# Minibinder design against a Bacteroidota prevent-host-death protein

The target is a prevent-host-death protein from Bacteroidota.

Target sequence: MNLESLKIDLAKQLFSINEKSVLEQIKSILERKVIVAYSTDGKPLTVRAYNKALEKAEQDVVKGKLTDSVSLRKEVESWKSH

Starting binder sequence: SEALERLLAILKNAPQPKPPPESPLGKEAAEKLVALIERYLKAAGISEEKIEKAKEAVREVIETVPDPKERRIKVLEIILDL

Co-folded model of the target and the binder:
């Protein structure tokens, strides 16, 4: 069975599922596997991994040194020339 | 302000939502970033009008810019240009 045929088959079966616990398990699988973002080094992230990475970025700033906006603007402009 | 500098530092290192957010999970990731931005802009005392413009600009960047490096640059520029 090719990928597109499998997707269609799964979509049809999803609409026949009437048990909440089964639907919740399917939702959990999608949340663990569906890629919604990429890290700065290019790693694919699920929604759960994305949320954790965003929280970590916020926490790391509290612990780290702030970058003033003038310096960051210069850094951003330098990125464009590459 | 310190709130803006914290936001810029977070955005420099934060994971990037992938465009377009074709699923509810992809839209969830995008809106998490937008909500974080809004929180810090409010803390920085940015006007509600500018905040809403920035939120819409960030949403558009997430939906339309496929290159993750360019997307990060554009999000940072939206905040820097406030």
């Amino acid at each position: 069975m090719n990928l597109e045929s499998l997707k269609i088959d799964l979509a049809k079966q999803l609409f026949s599922i009437n048990e909440k616990s089964v639907l919740e398990q399917i939702k959990s699988i999608l949340e663990r596997k569906v890629i919604v973002a990429y890290s700065t080094d290019g790693k694919p992230l699920t929604v759960r991994a994305y949320n954790k990475a965003l929280e970590k970025a916020e926490q790391d700033v509290v612990k780290g040194k702030l970058t003033d906006s003038v310096s960051l603007r210069k850094e951003v402009e330098s990125w464009k020339s590459h | 302000s310190e709130a803006l500098e914290r936001l810029l530092a977070i955005l420099k290192n934060a994971p990037q939502p992938k465009p377009p957010p074709e699923s509810p999970l992809g839209k969830e990731a995008a809106e998490k970033l937008v909500a974080l931005i809004e929180r810090y802009l409010k803390a920085a005392g940015i006007s509600e009008e500018k905040i809403e413009k920035a939120k819409e600009a960030v949403r558009e960047v997430i939906e339309t810019v496929p290159d993750p490096k360019e997307r990060r640059i554009k999000v940072l520029e939206i905040i820097l240009d406030l």

All structures and effects on binding described here are computer predictions, not measurements.

## Step 1

A9->Y + P68->M is predicted to be very helpful, and the result becomes the parent sequence. In the binder's first helix, A9 touches only target V61, whereas tyrosine also reaches D60, K65 and L66 and hydrogen-bonds to D60. Binder E5 and L8 pick up target T67, and M68 in helix 4 makes a new contact with target G42. A ring filling spare room is a plausible explanation, though neither mutation is tested alone.

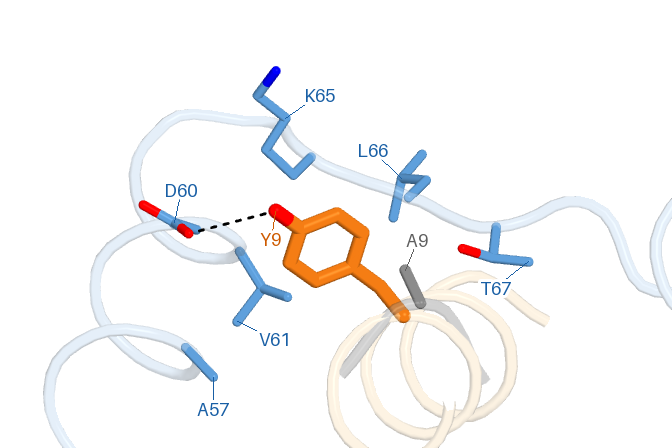
A9->Y beside target D60, V61, K65 and L66, with the old side chain gray, the new one orange and target residues blue. Dashes in these pictures mark polar contacts in a single prediction; some don't hold up in repeat predictions, and the text doesn't count them.

## Step 2

E2->I + A14->G is predicted to be harmless but brings no gain, so the parent stays. Either residue at binder position 2 only grazes target L66. In the loop after helix 1, glycine gives up alanine's marginal contacts with target L54 and A57, suggesting that the methyl group contributes little.

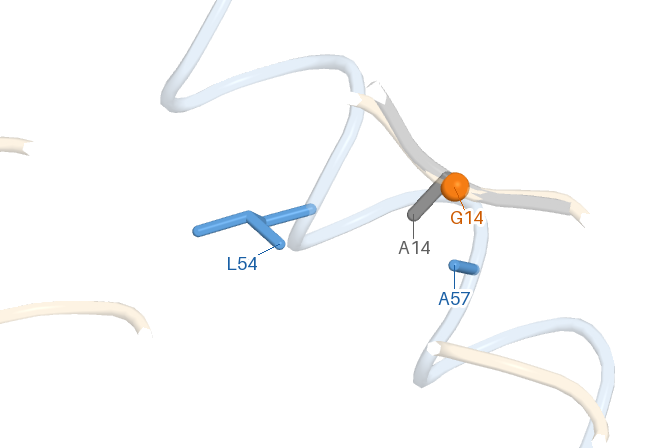
A14->G near target L54 and A57.

## Step 3

The combination E5->H + Y9->H + Q16->I + L36->R is predicted to be very harmful and is dropped. Binder H5 keeps its predecessor's contacts, but the shorter ring of H9 loses target D60 and bonds to T67 instead. In the loop, I16 loses the backbone hydrogen bond to target Y38, perhaps because its branched side chain shifts the chain. A new salt bridge from binder R36 to target E58 does not rescue the set.

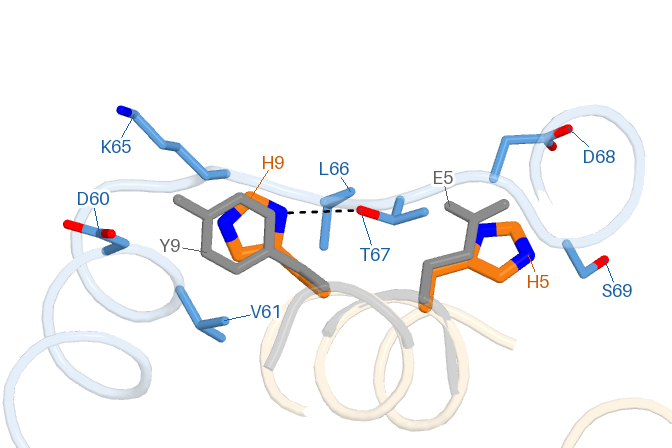
Y9->H + E5->H beside target D60, V61 and K65 through S69.

## Step 4

E5->D + Q16->R + L25->D + A29->G is rejected, as it is predicted to be strongly harmful. Binder D5 keeps a negative charge near target D68, while R16 adds a hydrogen bond to the backbone of target S39. In helix 2, D25 loses target L30 and E31, and G29 no longer packs against target V36 and Y50. That lost nonpolar surface, along with glycine's tendency to loosen a helix, may account for the result.

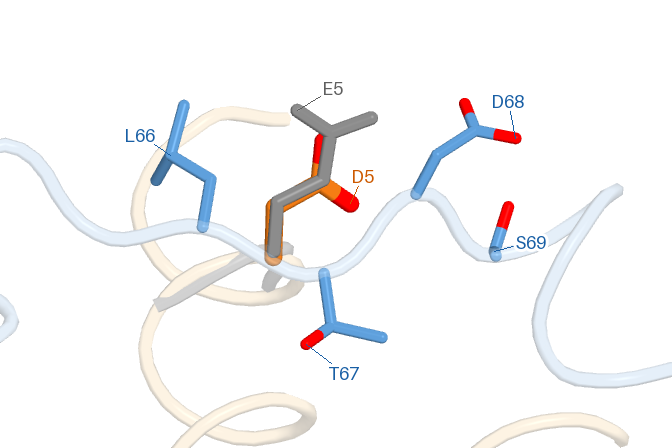
E5->D beside target L66, T67, D68 and S69.

## Step 5

E5->Y + Y9->F + P15->L + K32->Y is predicted to be very harmful, leaving the parent unchanged. Binder Y5 retains the old contacts. F9 packs as tyrosine does but lacks the hydroxyl that bonds to target D60. In the loop, L15 adds target Y38 and S39 at the expense of proline's rigidity, and in helix 2, Y32 loses target Y50 and N51. Any of these losses could contribute.

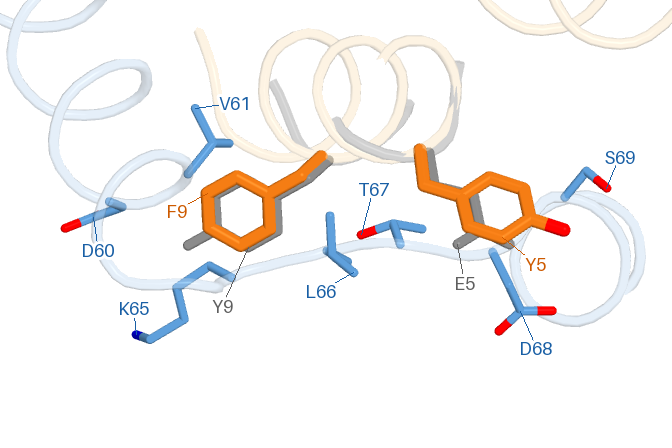
Y9->F + E5->Y beside target D60, V61 and K65 through S69.

## Step 6

E5->K + L25->E + I62->L is predicted to be helpful and gives a new parent sequence. Binder K5 keeps the packing on target L66 and T67 and the backbone bond to T67, while removing the like-charge pairing with target D68. E25 touches the target less than leucine does, and position 62 in helix 3 makes no lasting contact either way. Relief of repulsion is a reasonable reading, but the credit cannot be divided.

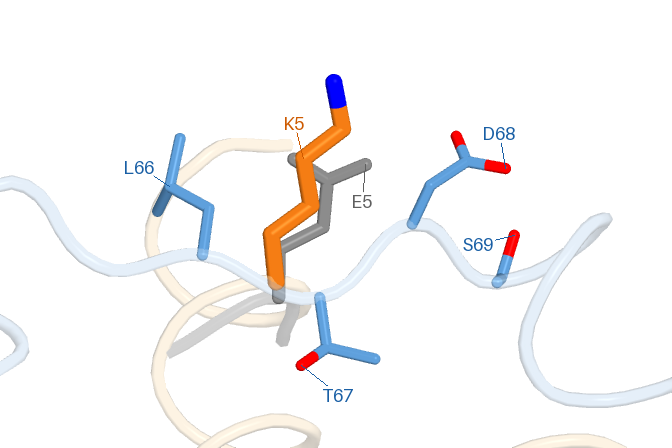
E5->K beside target L66, T67 and D68.

## Step 7

P17->E + L36->K + R39->Q + L80->H is predicted to do substantial harm and is discarded. In the binder's loop, E17 only brushes target Y50, on which proline rests. K36 gains a salt bridge to target E58, but Q39 and the unchanged Y40 lose their bonds to it. Near the binder's C-terminus, H80 still hydrogen-bonds to target R73 but loses L72, suggesting that a polar ring replaces leucine poorly here.

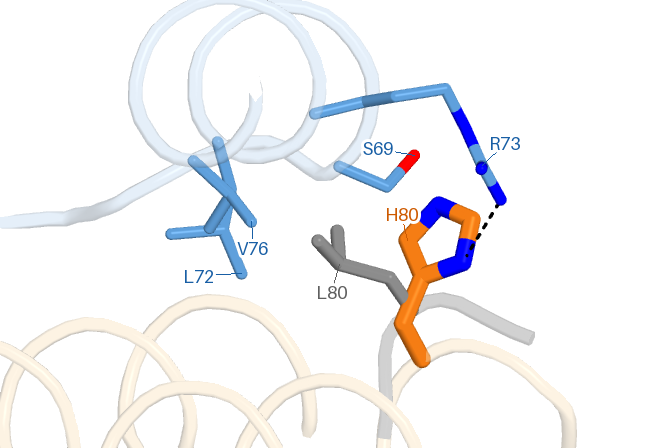
L80->H among target S69, L72, R73 and V76.

## Step 8

The parent also survives A14->S + R72->T + L76->Y + E77->R, which is predicted to be very harmful. Binder positions 14 and 72 remain marginal, and Y76 touches the same residues as leucine. Binder R77 swaps charge partners, pairing with target E77 but now facing the like charge of target K80. Binder K12 loses target L72 and W79, and binder K69 loses its bond to W79, possibly because tyrosine crowds the site.

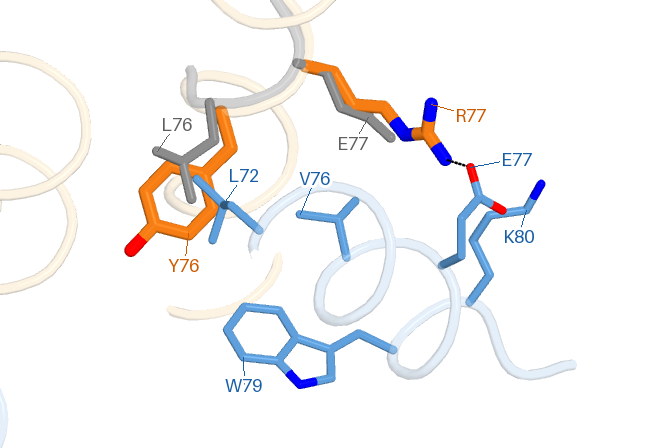
L76->Y + E77->R against target L72, V76, E77, W79 and K80.

## Step 9

A14->L + A29->S is predicted to be harmful and is not kept. Binder L14 gains packing on target L54, and S29 preserves alanine's contacts with target V36 and Y50. Farther off, binder K12 loses target W79, but the contacts offer no clear explanation.

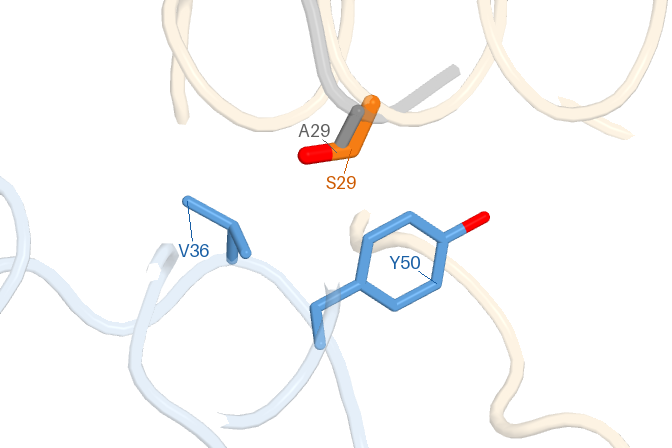
A29->S beside target V36 and Y50.

## Step 10

K12->W + L36->R is predicted to be strongly harmful, so the parent stands. At the end of the binder's first helix, tryptophan still packs on target L72 and W79 but cannot make lysine's salt bridge to E75. Binder R36 adds one to target E58, while I10 loses its contact there. The two salt bridges may not be interchangeable, or the bulky ring may fit poorly.

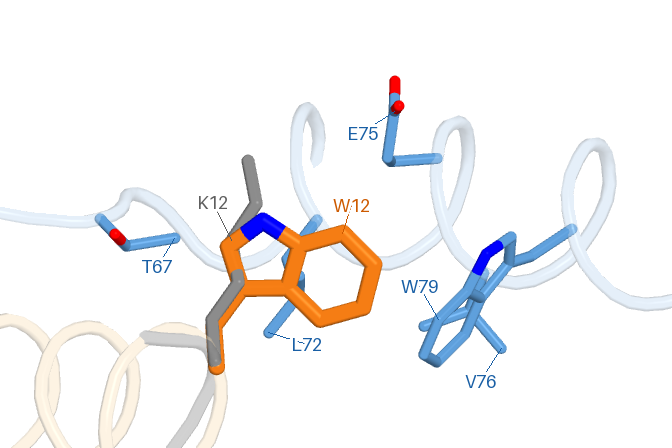
K12->W among target L72, E75 and W79.

## Step 11

K5->E + Y9->V + P15->L + P17->F is predicted to be very harmful and is set aside. Binder E5 loses target L66 and T67, and V9 is too short to reach target D60. With both loop prolines gone, L15 has no stable contact, F17 only skims the target, and binder K18 loses its backbone bond to target V36. The prolines may hold this loop in shape.

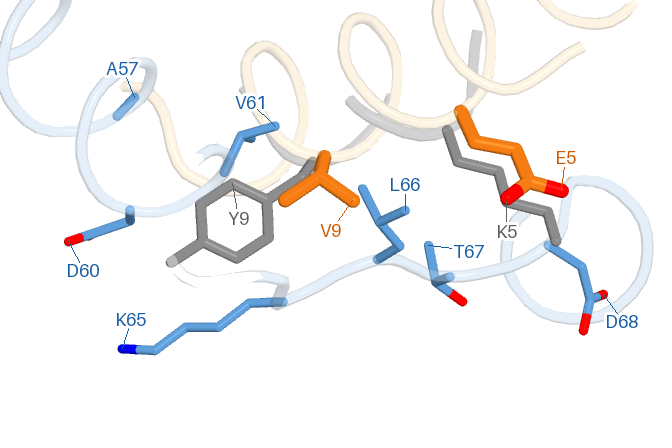
Y9->V + K5->E beside target D60, V61 and K65 through D68.

## Step 12

E2->I + L4->I + A14->G + Q16->L is predicted to be helpful, and all four mutations enter the parent sequence. Binder I2 now packs on target L66, and P15, next to the new glycine, gains target L54. L16 keeps the backbone bond to target Y38, while I4 makes no persistent contact. Because the mutations at 2 and 14 are neutral together in step 2, the gain may come from the other two or from the changed background.

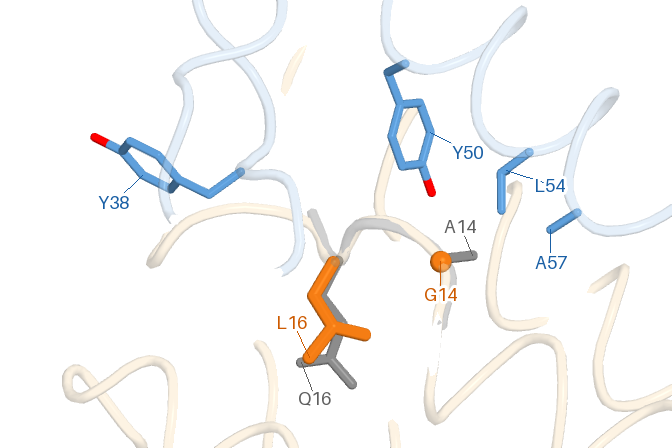
Q16->L + A14->G near target Y38, Y50, L54 and A57.

## Step 13

I2->V + K18->Q + R39->Q + L76->F is predicted to be harmful and goes no further. Binder V2 has only a weak hold on target L66. Q18 keeps its backbone bond but loses packing on the target's I35 and V36, which lysine's long chain provides, and Q39 loses the salt bridge to target E58. F76 retains leucine's contacts, yet binder K12 loses target L72 and W79, as it does with tyrosine at 76.

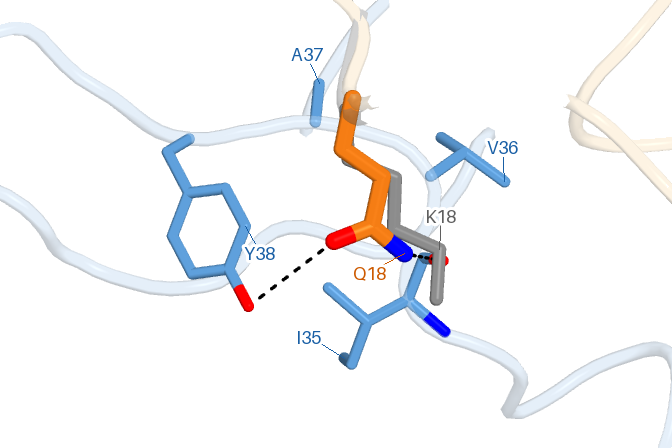
K18->Q along target I35, V36, A37 and Y38.

## Step 14

P15->L + E25->L is rejected after being predicted to be very harmful. Binder L15 loses target L54, whereas L25 gains target L30, so the contacts alone explain little. Leucine at 15 also appears in steps 5 and 11, which hints that the loop needs proline's stiffness. However, this step also reverses one of the mutations adopted in step 6.

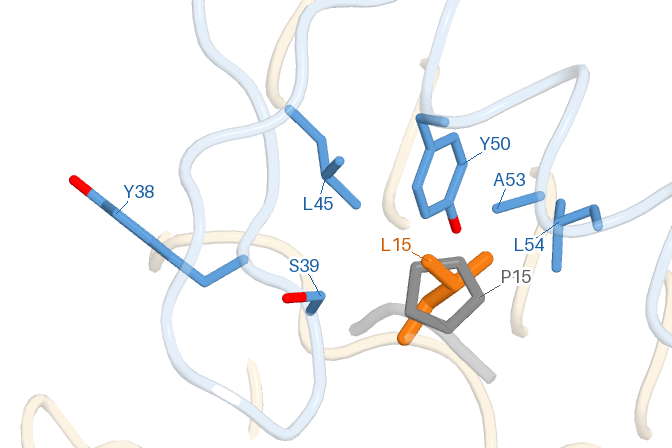
P15->L among target Y38, L45, Y50, A53 and L54.

## Step 15

R6->N + L8->I is predicted to be severely harmful, and the parent is retained. Binder N6 still touches target V61, but I8 loses target S69. Binder I2 also leaves target L66, and K5 loses both its packing and its backbone bond to target T67. Asparagine and isoleucine favor helices less than the residues they replace, so they may unsettle the start of helix 1.

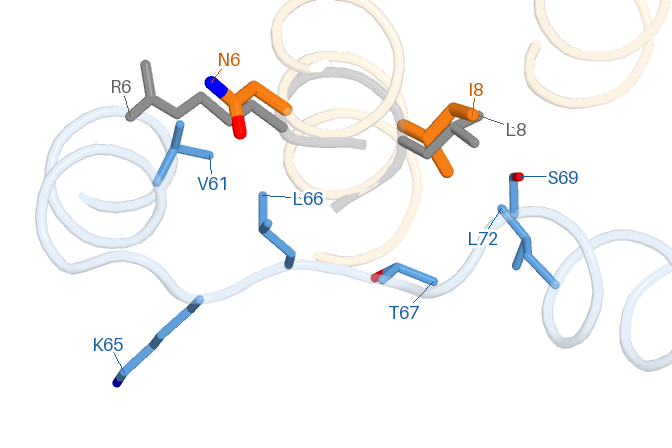
L8->I + R6->N beside target V61, L66, T67, S69 and L72.

## Step 16

A29->T + L76->I is predicted to be harmless, though without a gain it is not adopted. Binder T29 still packs on target V36 and Y50 but loses the backbone bond to Y50. Binder I76 keeps target L72 and W79 while losing V76, and K12 loses target W79. These particular contacts seem dispensable, unless a new one between binder L36 and target L54 offsets them.

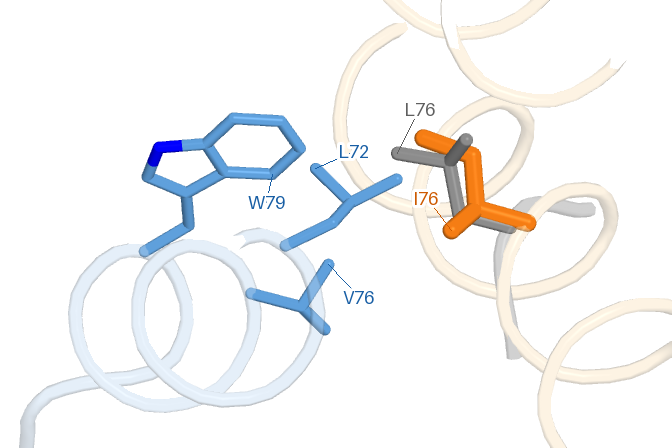
L76->I among target L72, V76 and W79.

## Step 17

K12->M + L33->V is predicted to be very harmful and is discarded. Binder M12 preserves the packing on target L72 and W79 but has no charge to pair with E75. V33 in helix 2 gives up a faint contact with target L54 and could also disturb the binder's fold. Together with step 10, this suggests that lysine's charge matters, although neither step isolates it.

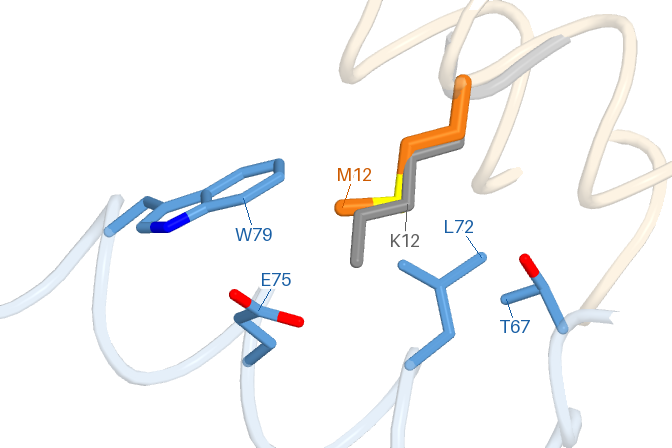
K12->M among target L72, E75 and W79.

## Step 18

R6->A + G26->A + I73->V + E77->G is predicted to be harmful, so nothing carries forward. Binder positions 6 and 26 keep their contacts. In helix 4, the shorter V73 loses target V76 and K80, and G77 loses target V76 and the salt bridge to K80. Removing the repulsion from target E77 apparently does not make up for the thinner interface.

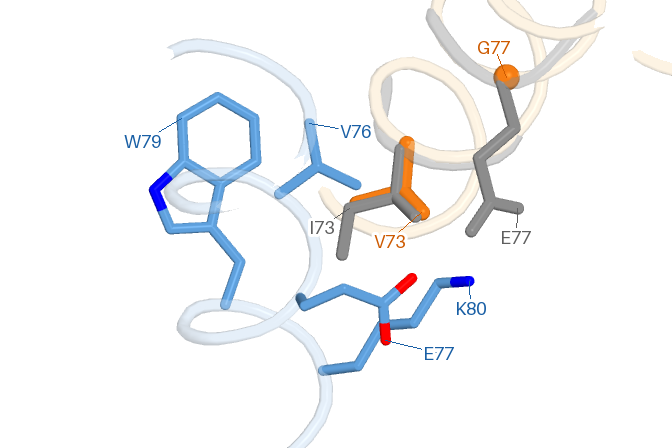
I73->V + E77->G facing target V76, E77, W79 and K80.

## Step 19

E25->I + A29->L + R72->W is predicted to be harmful and is not kept. Binder I25 trades target V34 and V47 for V36, L29 keeps alanine's contacts, and W72 gains target T40 and W79. Meanwhile binder K32 loses target Y50, N51 and L54, perhaps because the larger leucine pushes helix 2 away.

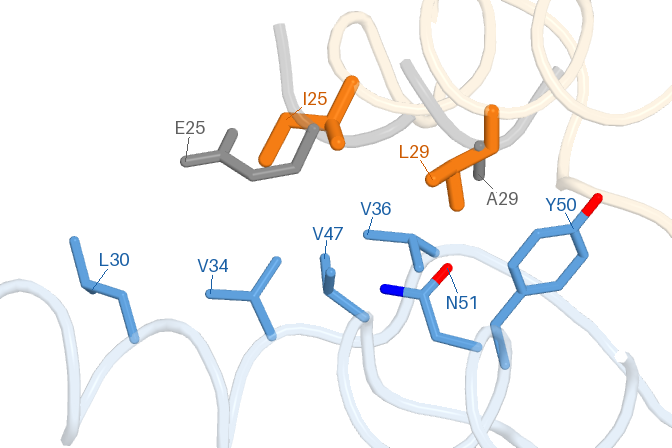
A29->L + E25->I near target V34, V36, V47, Y50 and N51.

## The best design and what the target favors

The best design comes from step 12 and carries the mutations of steps 1, 6 and 12. It is predicted to bind far better than the starting design, with a confidently modelled interface.

Final binder sequence: SIAIKRLLYILKNGPLPKPPPESPEGKEAAEKLVALIERYLKAAGISEEKIEKAKEAVREVLETVPDMKERRIKVLEIILDL

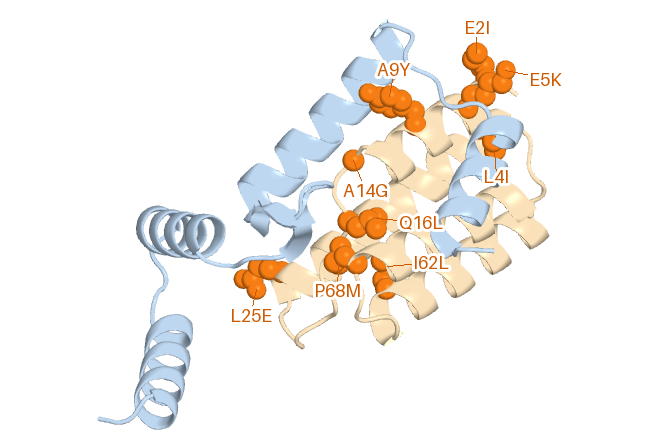
The final complex, with the target pale blue, the binder pale orange and side chains that differ from the start as orange spheres.

Every step changes several residues, so preferences at single positions are inferences. In the binder's first helix, the predictions favor tyrosine at 9, which covers target V61, K65 and L66 and bonds to D60. They also favor lysine at 5 near target D68, leucine at 8 against T67, S69 and L72, and lysine at 12 to pair with E75.

The binder's loop does best with prolines at 15 and 17 against target Y50, and with backbone bonds from 16 and 18 to the target's Y38 and V36. In helix 2, the predictions favor a compact residue at 29, such as alanine or threonine, with K32 lying along target Y50, N51 and L54, and R39 and Y40 bonding to target E58. In helix 4, they favor aliphatic side chains at 73, 76 and 80 over the target's L72, V76 and W79, and glutamate at 77 facing target K80.

The changes to avoid, on these predictions, are replacing the loop prolines, removing the charge at binder position 12 or 39, placing an aromatic ring at 76 and weakening helix 1. Extra contacts are no guarantee of improvement: every design that adds a salt bridge from binder position 36 is predicted to bind much less well than its parent.